A phenylalanine on a helix sits at the heart of this binding site, next to strands that mix greasy side chains with lysines and an arginine. The target is a DUF2197 domain-containing protein from Chloroflexota, and the binder is an antibody Fv.

Target sequence: MHVRCTYCRQSNNLSRDFMVQAVAEAQEQKLKYFKVECINCRKLIKVPVSQMKRYVPDLPAQAEEDTA

Starting design: VH: QVQLVESGGGVVRPGRSLRLSCAASGFTFRFYAMNWVRQAPGKGLEWVAYISYDGYNKYYRDSVKGRFTISRDDSKNTLYLQMNSLRTEDTAVYYCARNLRQQRDDSDYQTGLDVWGLGTTVTVSS VL: DIVMTQSPLSLSVTPGEPASISCRSSQSVVDSSGLNRLDWYLQKPGHSPQLLIYLASNRASGVPDRFSGSGSGTEYTLKISRVEAEDVGVYYCMQHVTKPDTFGQGTKLEIK

Modelled complex:
Amino acid sequence: MHVRCTYCRQSNNLSRDFMVQAVAEAQEQKLKYFKVECINCRKLIKVPVSQMKRYVPDLPAQAEEDTA
Amino acid sequence: QVQLVESGGGVVRPGRSLRLSCAASGFTFRFYAMNWVRQAPGKGLEWVAYISYDGYNKYYRDSVKGRFTISRDDSKNTLYLQMNSLRTEDTAVYYCARNLRQQRDDSDYQTGLDVWGLGTTVTVSS
Amino acid sequence: DIVMTQSPLSLSVTPGEPASISCRSSQSVVDSSGLNRLDWYLQKPGHSPQLLIYLASNRASGVPDRFSGSGSGTEYTLKISRVEAEDVGVYYCMQHVTKPDTFGQGTKLEIK
């Protein structure tokens, strides 16, 4: 996911693996925003957790598990 | 809880190589930019290298540029410093340190080295 | 490279009294967004360094409020309102506005 810095407009790329862990941490800590350091100006960008969730699989209890 | 543990230090002759490792635990390593900082015996702190959280940006002090390589393996929660062509002036305790992140602070800014390892000693002598 | 100069290099303080340490940079350590990219660290005897103050004036987590930082541009100050025995060690300032990051030479604080 690409996120523009709200201070310097630099595009910051968040990988899927990053977002999976960020959403998990944000949900555990009940955060609405996840802060990411901009690669250019090094200020913290507030990324809405709801936006990252669109890139993260929600689920499922997994049909291919041993569903006993 | 949050912990950084360096390893790989030792005694070597000039011109040889060492690889330092820094094992991270108690936090999500891939979220953090990481640094190496060294301290020669009886001397002050000296920043050595930086790697961004995504591994894209790497910076080095001039005296190690071309000889040292910082890298990270997020799957192993490990930071590395490959040190080639070692010189006597590289003799120091080497610390790994993570950059501060604040998710619950009102501040929109952060930097600083908020967690440091215990250090690993590198001695380069003839 | 930005040279960081600390003053004094050694400080002997009676417990309960204030202490003040200065850090001067050879160039401004204010970034393009107006942030003072200046930290303070304490290295207690036999220990790794620990962060005290980041971005000139923000206390790191767990740092007592008797520690405060101030300054802008090229001149920064760390103050301890009432020195305690556990405050003994070497204090470093560091700038990270421009690579390479650079530390001051350190200030040793001792108890009288």

All structures and outcomes here come from a prediction model, not from measurement, and real binding may differ. H: and L: mark the antibody's heavy and light chains, each numbered sequentially, while target residues have no prefix.

That phenylalanine is F18. In the starting design it meets H:F31, which also rests against Q21, A22, E25 and F34, and H:Y53, which also touches V36. CDR-H3 hydrogen-bonds to K35 and forms a salt bridge with K46, while the light chain faces R42. Each candidate is built on the current lead, initially this design, and compared with it.

L:K99R appears beneficial to predicted binding. The original lysine puts a positive charge near the target's R42. Arginine keeps that charge but also packs against R42, perhaps because flat guanidinium groups can stack despite their repulsion. L:D101 gains a salt bridge to R42, and H:S52 and H:Y53 pick up contact with I39. This candidate becomes the current lead.

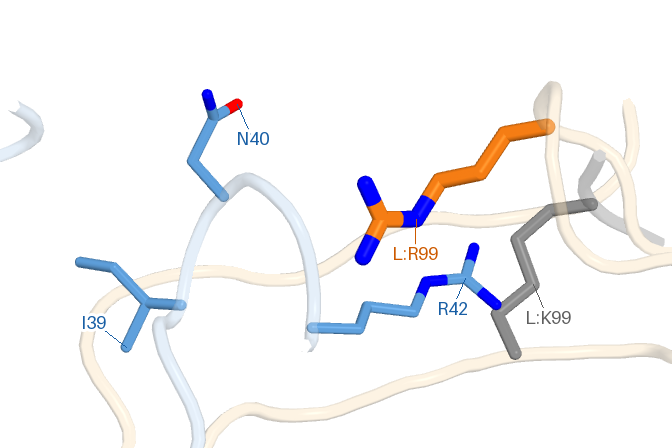
L:K99R near I39, N40 and R42, with the old side chain in gray, the new one in orange and target residues in blue. The close-ups each come from a single predicted structure, whose polar contacts are dashed; the description keeps to bonds found in a majority of the models.

With H:Y53N/H:Q103L in place, the binder is predicted to fall far short of the current lead. H:Y53 in CDR-H2 covers L14, F18, V36 and I39, while H:Q103 in CDR-H3 lies against L31, F34 and K35 and hydrogen-bonds to the K35 backbone. The mutant cannot be placed reliably. Asparagine offers less hydrophobic surface and a leucine side chain cannot hydrogen-bond, so either could be responsible.

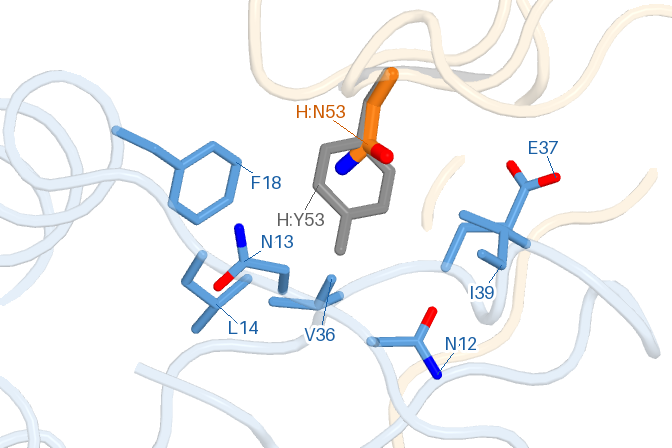
H:Y53N overlaid on the earlier design's pose, near L14, F18, V36 and I39.

When H:T28Q is modeled, the complex is destabilized. The CDR-H1 threonine packs against Q21, whereas the longer glutamine only grazes Q21 and E25. Nearby, H:R30 loses its contacts with D17 and F18 and its hydrogen bond to Q21. That disturbance seems to outweigh new packing between H:R104 and Q29.

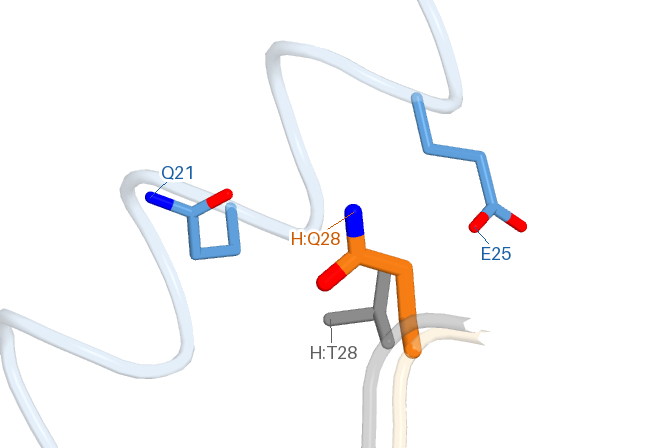
H:T28Q beside the target's Q21 and E25.

L:S33R/L:R37K is expected to make a looser binder than the current lead. In CDR-L1, L:S33 hydrogen-bonds to K43 and L:R37 sits near R42. The new arrangement is uncertain, but replacing a lysine's small polar partner with a bulky positive residue is a plausible cost. The two mutations' effects cannot be separated here.

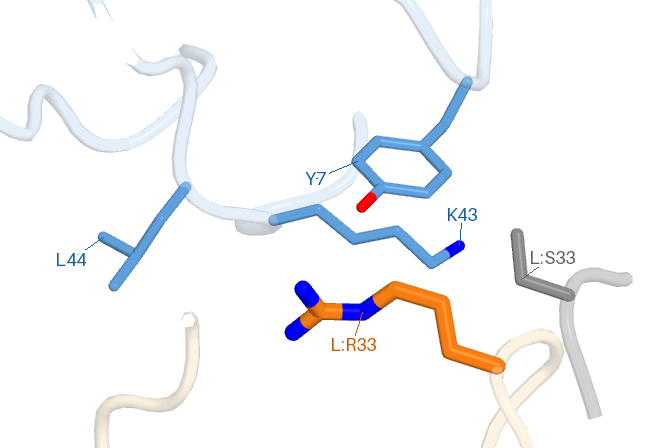
L:S33R with the target's Y7, K43 and L44.

H:T28S/H:R30F appears highly detrimental to predicted binding. Both original residues touch Q21, and H:R30 also hydrogen-bonds to it while lying along D17 and F18. No dependable structure emerges for the mutant. Phenylalanine may be a poor match for this polar edge of the helix, and serine gives up threonine's methyl group as well.

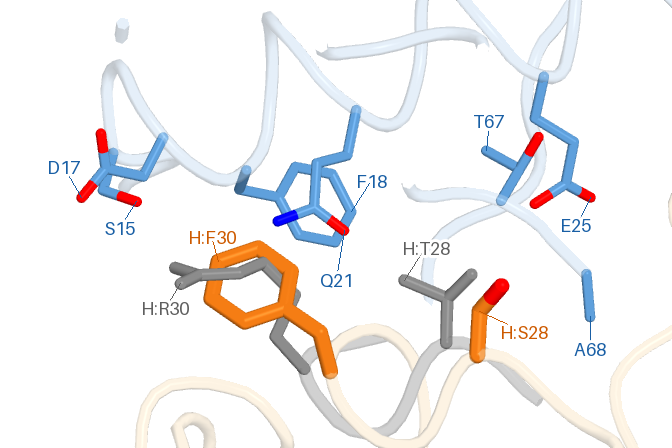
H:T28S/H:R30F near D17, F18, Q21 and E25.

With H:F31Y/H:D108S in place, the modeled binder underperforms the current lead by a wide margin. H:F31 nestles between the helix and F34, while H:D108 makes a backbone hydrogen bond with L44 and a salt bridge with K46. The mutant's contacts are unresolved. An added hydroxyl could crowd the ring's niche, and serine has no charge to offer K46.

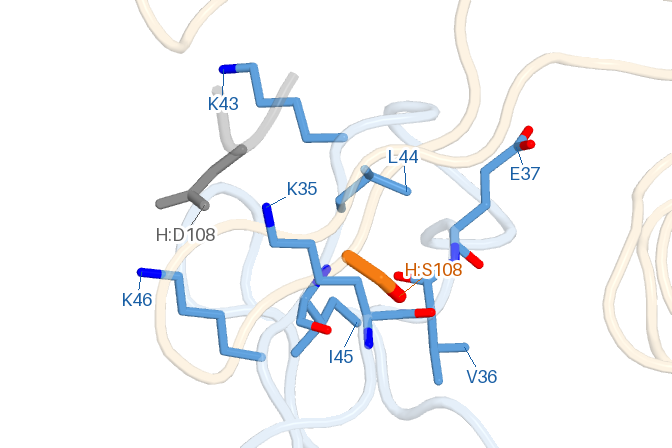
H:D108S overlaid on the earlier design's pose, near K35, L44 and K46.

When L:R37Y is modeled, the complex is essentially unaffected. The mutation removes a positive charge near R42, but the tyrosine only brushes K43. Relieving this apparent repulsion does not seem to be enough by itself, and the current lead keeps its arginine.

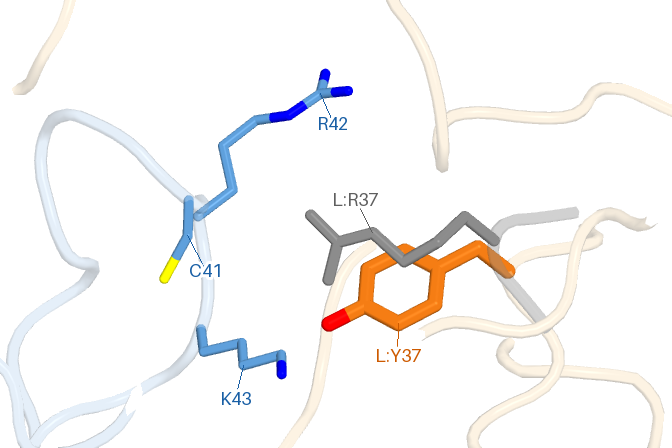
L:R37Y beside the target's C41, R42 and K43.

L:L35Y is expected to leave binding neither tighter nor looser. The CDR-L1 leucine has no consistent target contact, and tyrosine reaches far enough to pack against K43. However, L:R99 stops packing against R42, so the gain and loss may cancel. The mutation is not kept.

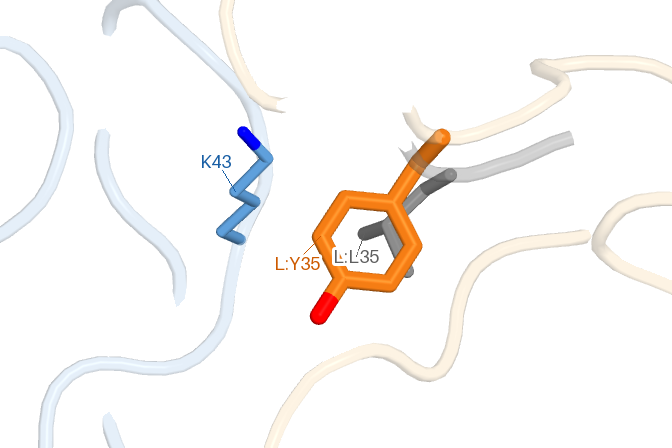
L:L35Y with the target's K43.

H:R104I appears detrimental to predicted binding. This CDR-H3 arginine only skims Q29 and L31, and isoleucine retains just a faint touch on Q29. That local difference explains little. The cost may lie over in CDR-H1, where H:T28 loses its packing against Q21 and H:R30 its packing against F18.

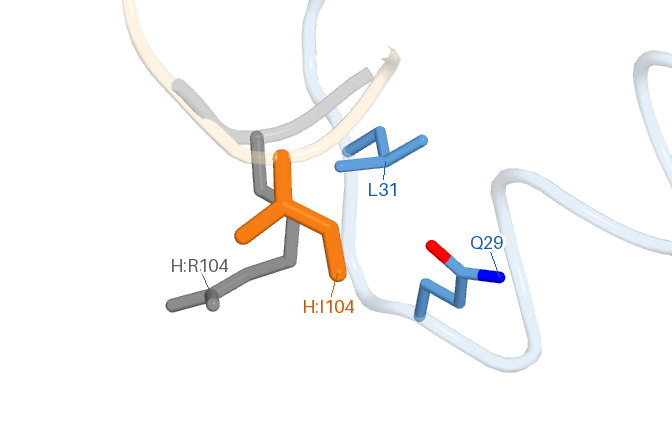
H:R104I near the target's Q29 and L31.

With H:Y53R/H:D108K in place, the binder is predicted to trail the current lead badly. There is no trustworthy pose to inspect, but chemistry suggests two problems. Arginine brings a charge to the hydrophobic patch that H:Y53 covers, and lysine replaces the acidic partner of K46 with a like charge.

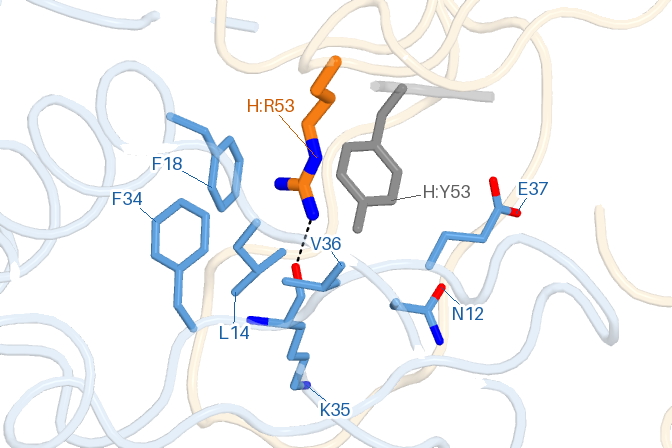
H:Y53R near L14, F18, F34 and V36.

When L:D31I is modeled, the complex loses stability. The CDR-L1 aspartate makes only glancing contact with K43, and the mutant's placement is unclear. Opposite charges attract without close packing, so an acid probably suits this basic stretch of the target better than a hydrophobic side chain does.

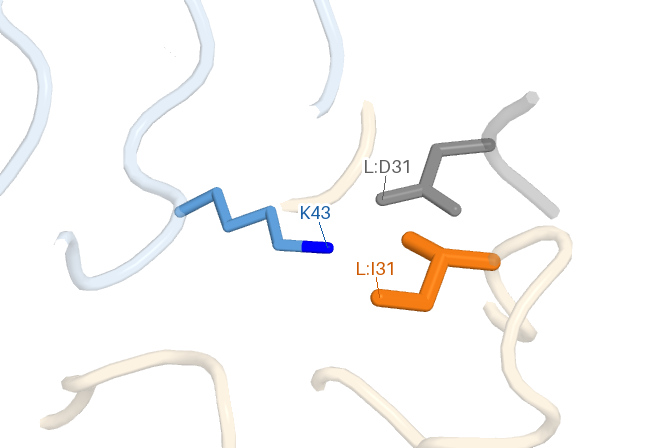
L:D31I beside the target's K43.

H:S52T/L:H96S is expected to make a much tighter binder. H:T52 packs against I39 as serine did, with an extra methyl group that may improve the fit. In CDR-L3, histidine hardly reaches R42, whereas the smaller L:S96 hydrogen-bonds to it through its own backbone. Elsewhere, H:R104 gains packing and a hydrogen bond with Q29, while H:R30 loses contact with F18 and H:R101 loses a salt bridge to E25. The credit belongs to the pair, and both mutations enter the current lead.

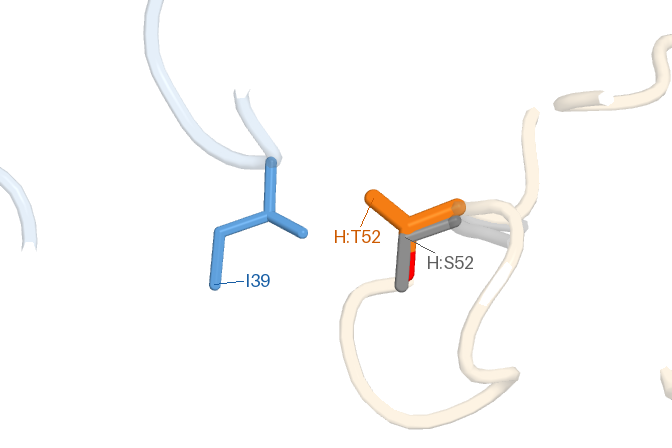
H:S52T next to the target's I39.

H:Y53N/H:Q103L, now made on this new background, again appears highly detrimental to predicted binding. As before, it replaces the ring over the hydrophobic patch and the glutamine bonded to the K35 backbone, and no reliable pose results. The gains from H:S52T/L:H96S evidently cannot compensate.

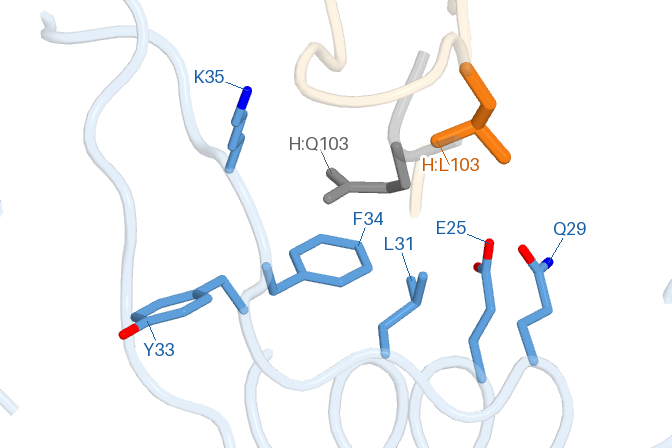
H:Q103L near L31, F34 and K35.

With H:Y53H in place, the modeled binder roughly matches the current lead. Histidine keeps V36 but lets go of L14, F18 and I39, adding a hydrogen bond to the E37 backbone. H:R30 regains F18 and H:R101 regains E25, while H:R104 loses Q29. A smaller ring can apparently trade packing for polar contact. The current lead retains tyrosine.

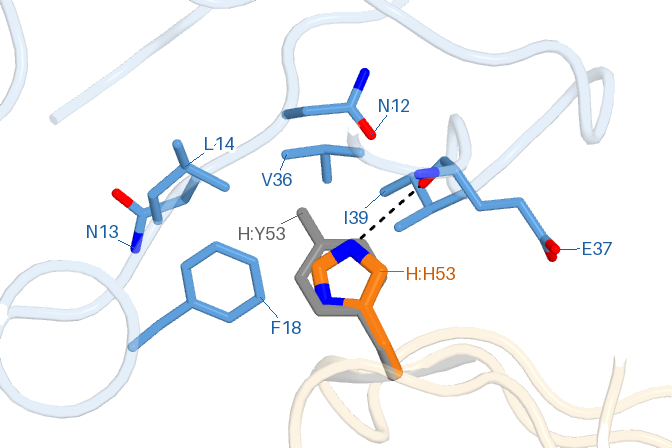
H:Y53H with L14, F18, V36, E37 and I39.

When H:N57V/H:D105G is modeled, the complex is destabilized. Valine preserves the CDR-H2 packing against I39 but loses asparagine's hydrogen bond to that residue's backbone. H:G105 still bonds to K35 through its main chain. Other links disappear: H:Y50 to R42, H:N99 to E37 and H:R101 to the K35 backbone, although H:R101 gains a salt bridge with E25. The missing asparagine bond or a floppier CDR-H3 could be to blame.

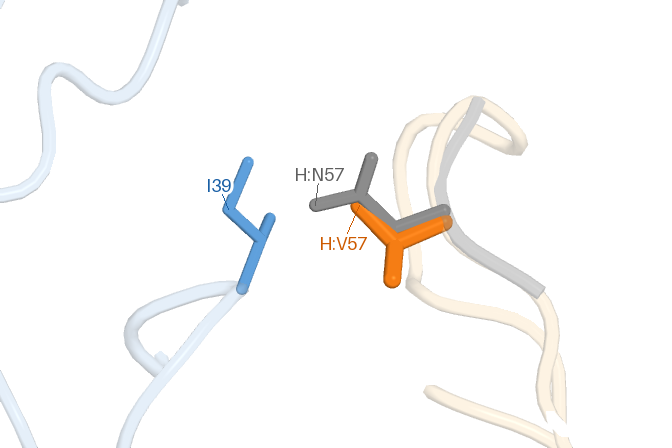
H:N57V beside the target's I39.

H:Y53M/L:S96G is expected to loosen binding greatly. The mutations replace the ring on the hydrophobic patch and the serine whose backbone bonds to R42, leaving the binder's position uncertain. Methionine is hydrophobic but lacks a rigid, flat face, and glycine may make CDR-L3 too mobile. Either or both could matter.

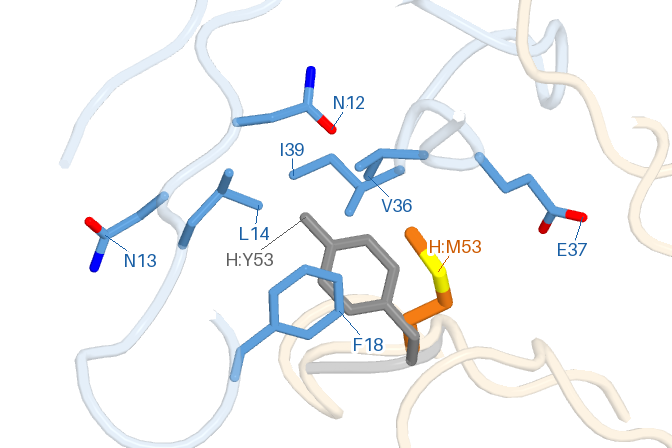
H:Y53M overlaid on the earlier design's pose, near L14, F18, V36 and I39.

H:R101L appears beneficial to predicted binding. The CDR-H3 arginine hydrogen-bonds to the K35 backbone, whereas leucine packs against K35 and L44. Lysine's long hydrocarbon stem makes a reasonable partner for leucine, and shedding a positive charge here may also help. H:R30 recovers its contact with F18, though H:R104 loses a hydrogen bond to Q29. The mutation is kept.

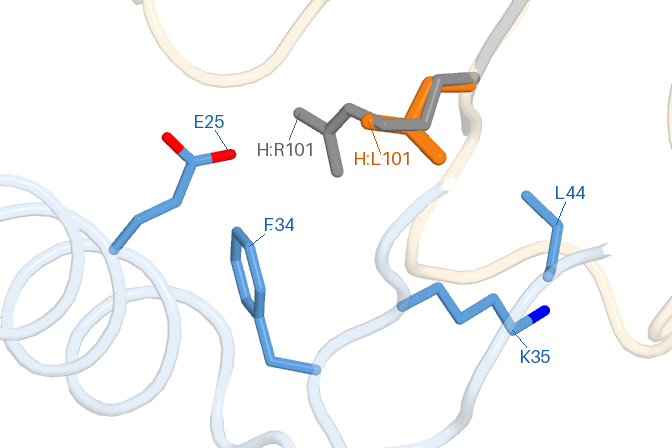
H:R101L near E25, F34, K35 and L44.

The best design overall carries H:S52T/H:R101L/L:H96S/L:K99R. Its interface is confidently modeled, and it is predicted to bind far better than the start.

Final design: VH: QVQLVESGGGVVRPGRSLRLSCAASGFTFRFYAMNWVRQAPGKGLEWVAYITYDGYNKYYRDSVKGRFTISRDDSKNTLYLQMNSLRTEDTAVYYCARNLLQQRDDSDYQTGLDVWGLGTTVTVSS VL: DIVMTQSPLSLSVTPGEPASISCRSSQSVVDSSGLNRLDWYLQKPGHSPQLLIYLASNRASGVPDRFSGSGSGTEYTLKISRVEAEDVGVYYCMQSVTRPDTFGQGTKLEIK

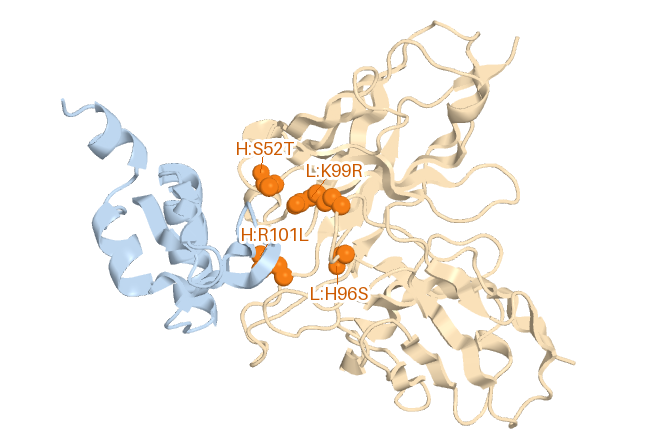
The whole final complex, with the target in pale blue, the binder in pale orange and side chains that differ from the start as orange spheres.

So what does this target want? Around F18, the predictions favor aromatic rings: H:F31 against the helix and F34, and tyrosine or histidine at H:53 over V36. The helix's polar edge suits compact H:T28 and the long, charged H:R30, which engages D17 and Q21. At I39, the favored arrangement combines packing from H:T52 with a hydrogen bond from H:N57.

Along the strands, the best model has hydrophobic H:L101 against K35 and L44, H:Q103 bonded to the K35 backbone, and H:Y50 and H:N99 bonded to E37. Acids meet the basic residues, with H:D108 at K46, L:D31 at K43 and L:D101 at R42. Charge is not the whole story, since R42 also accommodates small L:S96 and a closely packed L:R99.

The predictions argue against glutamine at H:28 and against isoleucine in place of H:R104 or L:D31, however light those residues' contacts look. They also discourage nonaromatic residues at H:53, extra positive charge facing K43 or K46, and removing the hydrogen-bonding side chains of H:R30, H:N57 and H:Q103, though those warnings rest only on paired mutations.